Target, the NAD/NADP transhydrogenase subunit beta from Vibrio: MALELNPHAVYVGSHNLATQDNLGTIEPPQWCDDLFYSGNSYKTFAHQSASLLVRLEELIAHYSVDISRIPKQATIFFLLPELATQDEVLKLVKKLNEVLGDTPSGQRSIFCYPYGNASFLVAFERVMHCLERHECWVLSVDTSSLFCVGSEYQLFEDIKTDSLLLVHIARSTYGLEPSKVQFDRYSSHYESGIPRVMASLSQMCQRELTELMLPLDGADMPIWHSQLHRFSPWVTENTGYLFSSTLVGQLGAGTGLYKALHAYQKQLQDPHKPFHVLQIDAEEQGLAVGILYRWSSRSEDK

Starting design, a 69-residue minibinder: MREEKLEILEELLERLKSAASWKQFPNYRFYRAFYEYMIDKKSSDERFEKFYEFIKSKMKEFLEEEEEE

Predicted starting complex, target first:
């Protein structure tokens, strides 16, 4: 089964990247090295919000016009940061339903995945199951606790942006062809699931990789770096590496969706190029998820 | 200065390319890709230094291992 990914919104701060070729790059805001960063390109709102939950609700309300275009009978995969309680997830679902409006038959389905960076790939098997019968919509929203009242300043590279992504996904004979998702958490040998996920993906690889999409942060980089040797049969001088945070900053819950969309749109520009892409997303408490993408083309696979 | 540090990384990349075994080729490709990112991207001096020190350390470590074998 091949997937067609149609971006309806890719908001990062005040920018909608959905209208740009290859989803664009945010300059100079790719890096924020201290609290003195004065640009608003990473923020949708200049104000501080009362809490993380409140700011997420504000983002949903702010982009209500884009969200309200989702069909009344849609299946929606709602990607969220890790939240303190299930009640907070339910409040966000309520806010989303307020924006979407009433459905006469109650045919709308909303599935929540509050797994931060890993959210899209954690949801992926359910998305594939849904696509056997009908199309779906994937909505992510995230922000930074640094944009909230009472937050303590931190001088770190892991500052998330305000973001909202909305992508329509449909089954197709042309597009992104995924493998089975690999999932793991903390293991006794490693403080992360990344090594086992990478081991499994390396065993599933049967041809040259054209790109590895890996998380670039201080906690994950040493871990996956130690595992790169597993891909020695598949990495060549034509193999590239992609770090989405260097293109658009830290999207949190939108990270996995952005990577998949970026890979899809890049291949769409030149669909005859070789395509075999590895994606790994990681989150707190050692959660790691990974997938391989191939490309399916019309008539014959070339 | 960044230029001097980038020259150091380029020199290490050439040594590693010559010394790298088949098993180290994914690491070499990562260091090459990351070097290209470092010259093409705007980054804070602090972030540049953290990445530079990590990458330099790992490349030197691999060169030492290859030279021992």
């Amino acid at each position: 089964m091949a997937l067609e990914l149609n971006p309806h919104a890719v908001y990062v701060g005040s920018h909608n990247l959905a209208t740009q070729d290859n989803l664009g790059t945010i300059e100079p805001p790719q890096w924020c090295d201290d609290l003195f960063y004065s640009g608003n390109s990473y923020k949708t709102f200049a104000h501080q919000s009362a809490s993380l939950l409140v700011r997420l609700e504000e983002l949903i309300a702010h982009y209500s016009v884009d969200i309200s275009r989702i069909p009344k009978q849609a299946t929606i995969f709602f990607l969220l940061p890790e939240l303190a309680t299930q009640d907070e997830v339910l409040k966000l679902v309520k806010k989303l339903n307020e924006v979407l409006g009433d459905t006469p038959s109650g045919q709308r389905s909303i599935f929540c995945y509050p797994y931060g960076n890993a959210s899209f790939l954690v949801a992926f098997e359910r998305v594939m199951h849904c696509l056997e019968r009908h199309e779906c919509w994937v909505l992510s929203v995230d922000t930074s606790s640094l944009f909230c009242v009472g937050s303590e300043y931190q001088l770190f590279e892991d500052i998330k942006t305000d973001s909202l992504l909305l992508v329509h996904i449909a089954r197709s004979t042309y597009g992104l062809e995924p493998s089975k998702v690999q999932f793991d958490r903390y293991s006794s040998h490693y403080e992360s699931g990344i090594p086992r996920v990478m081991a499994s993906l390396s065993q599933m690889c049967q041809r040259e990789l054209t790109e590895l999409m890996l998380p670039l942060d201080g906690a994950d980089m040493p871990i996956w770096h130690s595992q790169l040797h597993r891909f020695s049969p598949w990495v060549t001088e034509n193999t590239g590496y992609l770090f989405s945070s260097t293109l658009v900053g830290q999207l949190g819950a939108g990270t996995g969706l952005y990577k998949a969309l970026h890979a899809y749109q890049k291949q769409l520009q030149d669909p005859h190029k070789p395509f075999h892409v590895l994606q790994i997303d990681a989150e707190e408490q050692g959660l790691a998820v990974g997938i391989l993408y191939r490309w399916s083309s019309r008539s014959e696979d070339k | 200065m960044r230029e001097e540090k980038l020259e150091i990384l380029e020199e290490l990349l050439e040594r590693l390319k010559s010394a790298a075994s088949w098993k180290q080729f994914p690491n070499y490709r990562f260091y090459r890709a990351f070097y290209e990112y470092m010259i093409d991207k705007k980054s804070s001096d602090e972030r540049f230094e953290k990445f530079y020190e990590f990458i330099k350390s790992k490349m030197k470590e691999f060169l030492e291992e290859e030279e021992e074998e």

The site centers on a target helix bearing Met221, Trp224, His225 and Leu228, beside Tyr241, Phe243 and a loop running from Ser232 to Thr239. The binder meets it with its second and third helices. All structures and outcomes here are computed rather than measured, so experiments might show otherwise.

## Round 1

Is a binder with proline in place of Arg29, asparagine in place of Phe34 and lysine in place of Arg47 a downgrade? Yes, a large predicted downgrade.

Originally, Arg29 hydrogen-bonds to the target backbone at Thr236, Glu237 and Thr239, Phe34 rests on target Leu216, and Arg47 bonds to target Glu157. The variant cannot be placed reliably. Proline lacks arginine's hydrogen-bond donors and may distort the helix.

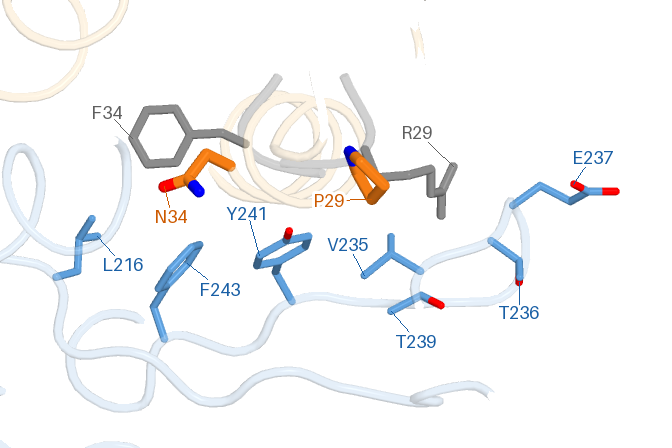
Proline in place of Arg29 and asparagine in place of Phe34, overlaid on the earlier pose, with old side chains gray, new ones orange and target residues, including Leu216 and Glu237, blue. In every panel, a dashed line is a polar contact in that particular model; the text counts only contacts that most of the models share.

## Round 2

How would binding shift with lysine in place of Arg29 and tryptophan in place of Tyr31? It is predicted to weaken sharply.

No dependable pose emerges. Lysine keeps the charge but probably cannot reproduce arginine's spread of hydrogen bonds, while tryptophan may disrupt Tyr31's bond to target His225.

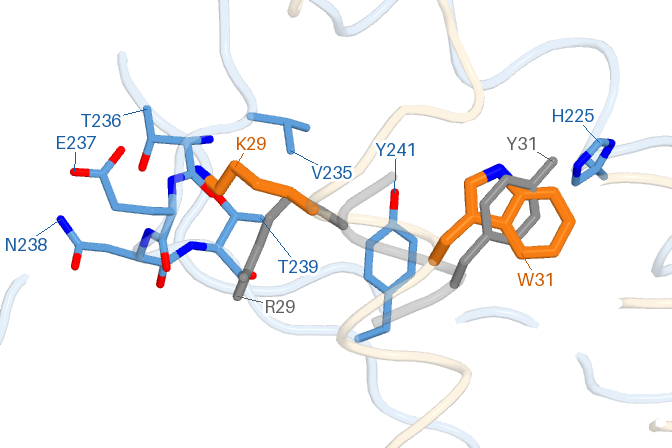
Lysine in place of Arg29 and tryptophan in place of Tyr31, overlaid on the earlier pose near target His225 and Glu237.

## Round 3

How is affinity affected by valine in place of Pro26, arginine in place of Tyr37 and serine in place of Lys50? Predicted affinity falls steeply.

Pro26 nestles among target Leu228, Ser232 and Val235, its backbone bonding to Tyr241. The binder's Tyr37 touches target Thr246, and Lys50 pairs with target Glu157. The variant's placement is uncertain, and disturbing any of these could be responsible.

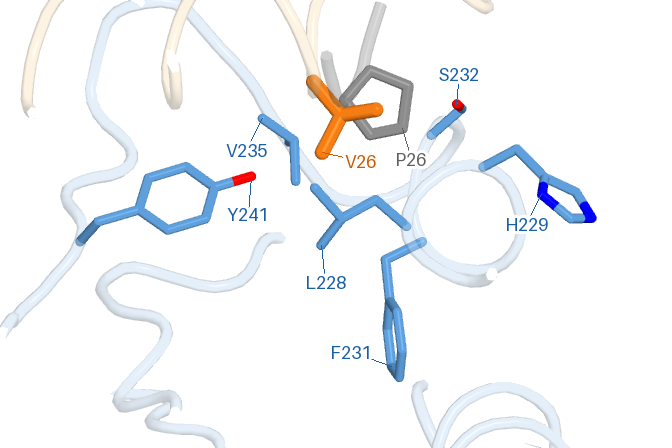
Valine in place of Pro26, near target Leu228, Ser232, Val235 and Tyr241.

## Round 4

Is binding gained or reduced with glutamate in place of Phe30, isoleucine in place of Ala33 and glycine in place of Lys42? Greatly reduced, by prediction.

Phe30 lies against target Trp224, His225, Leu228, Tyr241 and Phe243, a largely hydrophobic patch where burying a charge is probably costly. Isoleucine may also crowd target Tyr241, which Ala33 touches. No trustworthy pose tests either idea.

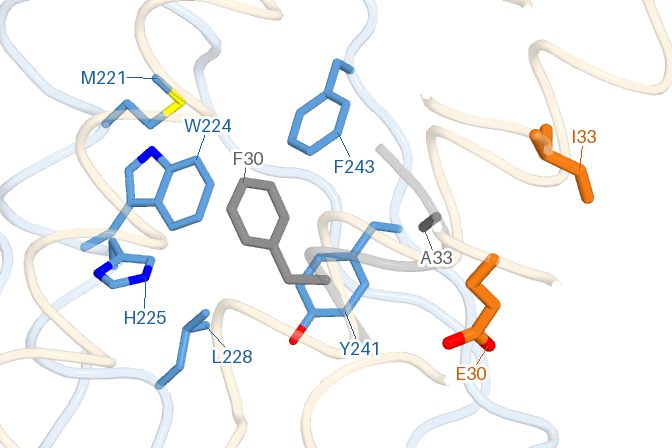
Glutamate in place of Phe30 and isoleucine in place of Ala33, overlaid on the earlier pose near target Trp224 and Tyr241.

## Round 5

What do methionine in place of Trp22, asparagine in place of Lys23 and leucine in place of Lys41 do to binding? They weaken modelled binding severely.

Trp22 leans on target Ser232 and Pro233, while both lysines only graze the target. With the variant's position unresolved, the contacts do not explain so large a loss.

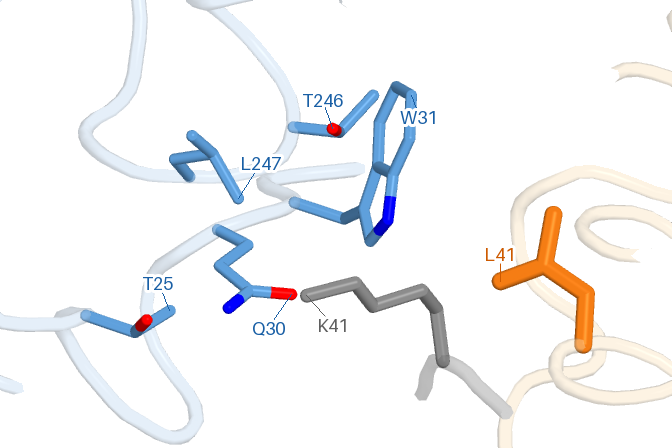
Leucine in place of Lys41, overlaid on the earlier pose near target Gln30, Thr246 and Leu247.

## Round 6

Does the binder become less sticky with serine in place of Arg29, glutamate in place of Phe30 and threonine in place of Arg47? Yes, it is predicted to be far less sticky, so the starting design remains the running best.

Again there is no convincing pose. Charge returns to the hydrophobic patch, and serine and threonine are probably too short for the arginines' bonds to the target backbone.

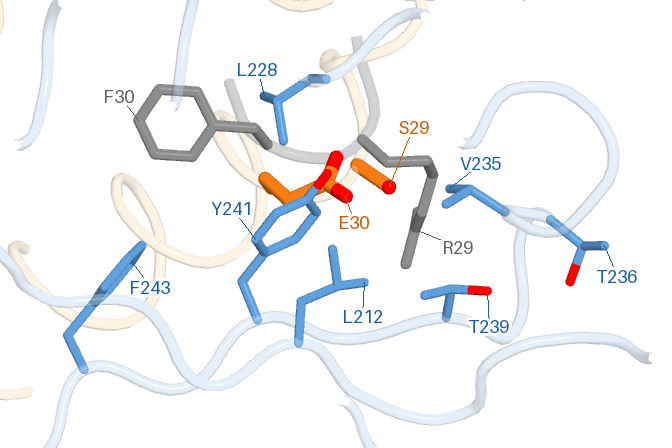
Glutamate in place of Phe30 and serine in place of Arg29, overlaid on the earlier pose near target Leu228, Thr236 and Tyr241.

## Round 7

Should leucine in place of Phe30 with arginine in place of Lys50 count as a downgrade? No, it is a predicted upgrade, and both mutations carry forward.

Leu30 gives up target His225 but keeps the hydrophobic partners, suggesting that this position needs nonpolar bulk more than a ring. Arg50 trades the salt bridge for a hydrogen bond to the backbone of target Gln154. The binder shifts, bringing Phe34 against target Met221 and Phe243. Either mutation could drive the gain.

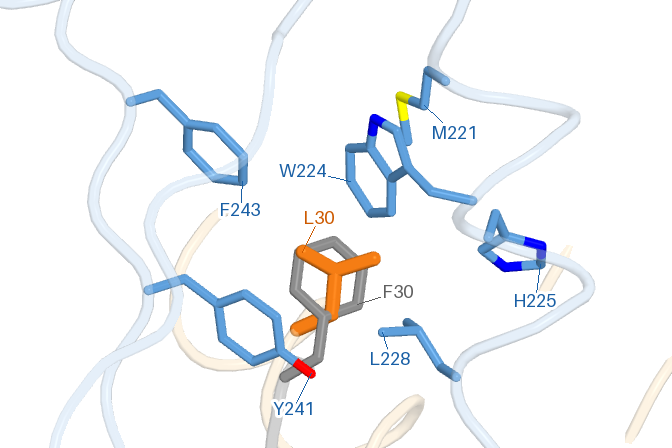
Leucine in place of Phe30, among target Trp224, Leu228, Tyr241 and Phe243.

## Round 8

How would binding shift with phenylalanine in place of Lys41, asparagine in place of Lys42 and aspartate in place of Ser44? It is expected to weaken relative to the running best.

These binder loop positions at most brush the target, before or after. The pose moves, but their contacts offer no explanation.

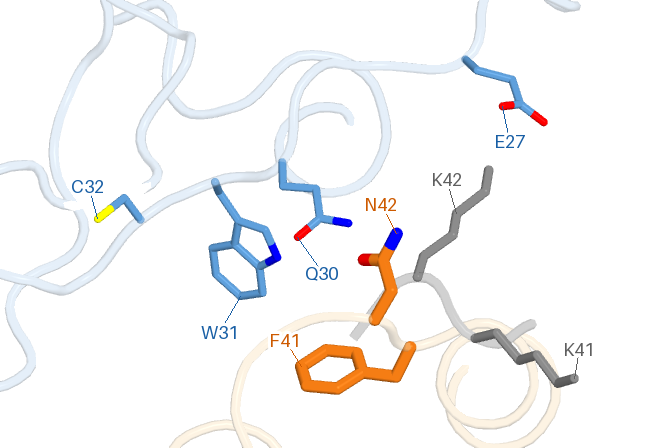
Asparagine in place of Lys42 and phenylalanine in place of Lys41, near target Gln30 and Trp31.

## Round 9

What happens to affinity with glutamate in place of both Arg29 and Arg47, and serine in place of Glu46? Computed affinity drops greatly.

Glu29 loses the bonds to the target loop and may be repelled by its Glu237. The binder's Glu47 loses the hold Arg47 has on target Phe156, while position 46 has no lasting contact either way. In the shifted pose, binder Pro26 and Asn27 also leave target Leu228.

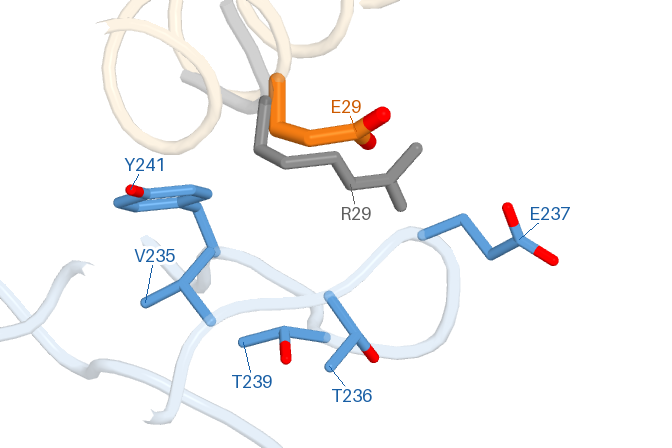
Glutamate in place of Arg29, near target Thr236, Glu237 and Thr239.

## Round 10

Is binding gained or reduced with lysine in place of Trp22, tyrosine in place of Asn27 and glutamine in place of Arg47? Gained, by prediction, and all three join the running best.

Asn27 bonds to target His225 and touches Leu228. The larger tyrosine lies along target His225, Leu228 and His229, hydrogen-bonding to both histidines' backbones. Lys22 keeps only its packing against target Ser232, and Gln47 merely skims the surface. Tyrosine is thus the likeliest contributor, though it is not tested alone.

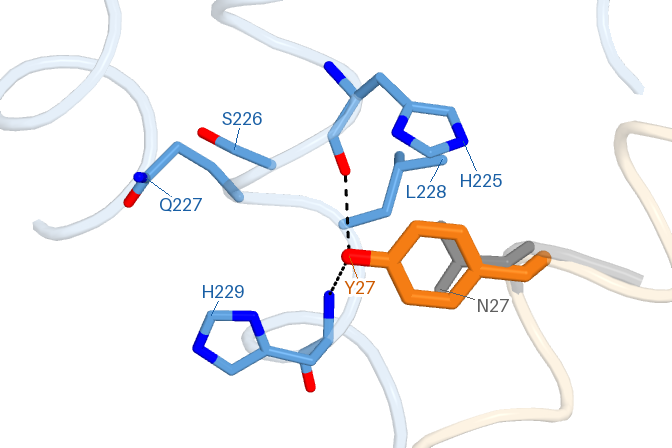
Tyrosine in place of Asn27, beside target His225, Leu228 and His229.

## Round 11

What does leucine in place of both Lys42 and Phe54 do to binding? It weakens predicted binding.

Phe54 covers target Met221 and His225, whereas leucine meets target Leu155 instead. Position 42 hardly participates. New contacts form elsewhere, but Lys58 leaves target His225 and Arg50 loses a salt bridge it makes with target Glu157 in the running best. The ring may help seat the third helix.

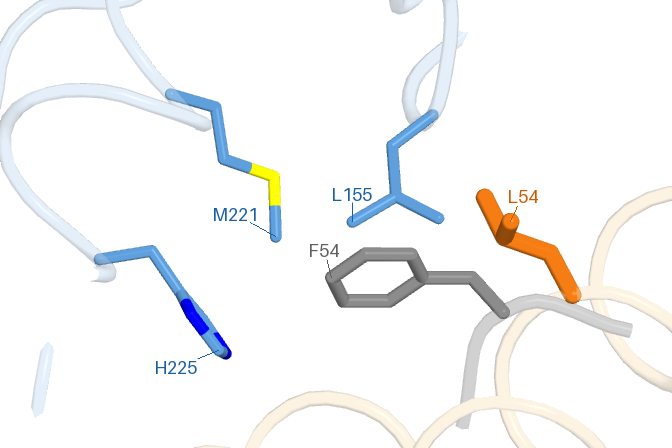
Leucine in place of Phe54, near target Leu155, Met221 and His225.

## Round 12

Is the binder less sticky with glutamine in place of Arg29, arginine in place of Lys41 and proline in place of Lys42? Yes, much less, as modelled.

The variant has no reliable placement. Shorter, neutral glutamine may fail to grip target Glu237 and Thr239 as arginine does, although proline could also reshape the binder's loop.

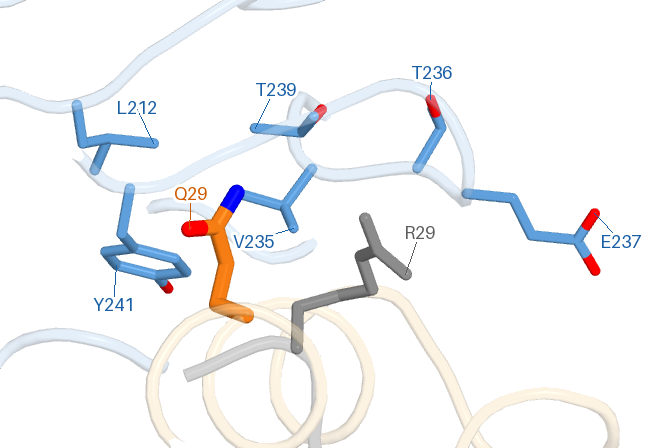
Glutamine in place of Arg29, overlaid on the earlier pose near target Val235, Glu237 and Thr239.

## Round 13

Is the variant with glutamate in place of Lys23, isoleucine in place of Tyr37 and valine in place of Phe51 a downgrade? No, it is a computed upgrade and becomes the running best.

Ile37 keeps target Thr246 and adds Phe156 and Phe243. Position 51 moves from target Leu216 to Leu155 and Phe156, while position 23 stays peripheral. Binder Phe34 and Gln47 also reach target Phe156, so fuller burial of that ring plausibly explains the joint gain.

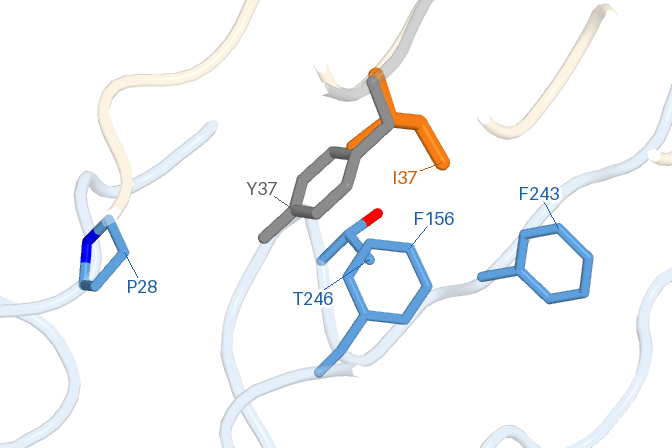
Isoleucine in place of Tyr37, near target Phe156, Phe243 and Thr246.

## Round 14

How would binding shift with glycine in place of Ala33 and asparagine in place of Gln47? It is predicted to stay about level, and neither mutation is kept.

Glycine loses Ala33's contact with target Tyr241. Asn47 retains glutamine's contacts with target Phe156 and Glu157 and adds a bond to the backbone of target Leu155. The effects may cancel, or both may be small.

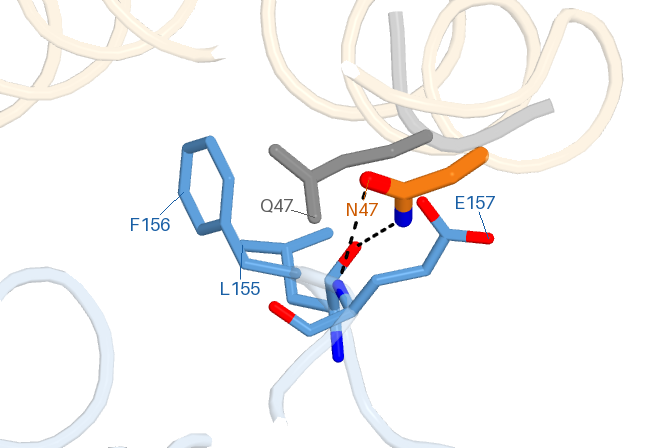
Asparagine in place of Gln47, beside target Leu155, Phe156 and Glu157.

## What the target wants

The overall best design, from round 13, is predicted to bind far better than the start: MREEKLEILEELLERLKSAASKEQFPYYRLYRAFYEIMIDKKSSDEQFERVYEFIKSKMKEFLEEEEEE

It carries Lys22, Glu23, Tyr27, Leu30, Ile37, Gln47, Arg50 and Val51.

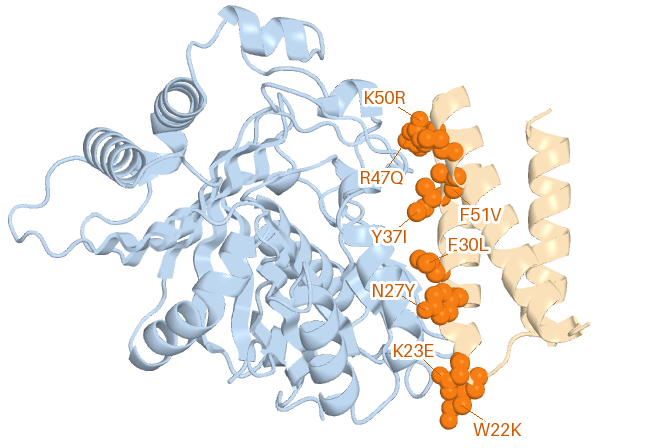
The final complex, with the target pale blue, the binder pale orange and side chains that differ from the start as orange spheres.

The predictions favor a second helix with arginine at 29, bonding to the target backbone at Glu237 and Thr239 and pairing with Glu237's charge. Every variant replacing it fares far worse, though each carries other mutations. They also favor a nonpolar residue such as leucine at 30, tyrosine at 27 along the target helix, and retaining Pro26 against target Leu228 and Val235.

Further along, the favored design gathers hydrophobic side chains at 34, 37 and 51 around target Phe156 and keeps Phe54 on target Met221. Polar side chains at binder positions 47 and 50 bond to the target backbone between Gln154 and Glu157.

With the caution that mutations always come in groups, the predictions argue against replacing Arg29, burying an acid at 30 or shrinking Phe54, and they show no benefit from altering the binder's loop at 41 and 42.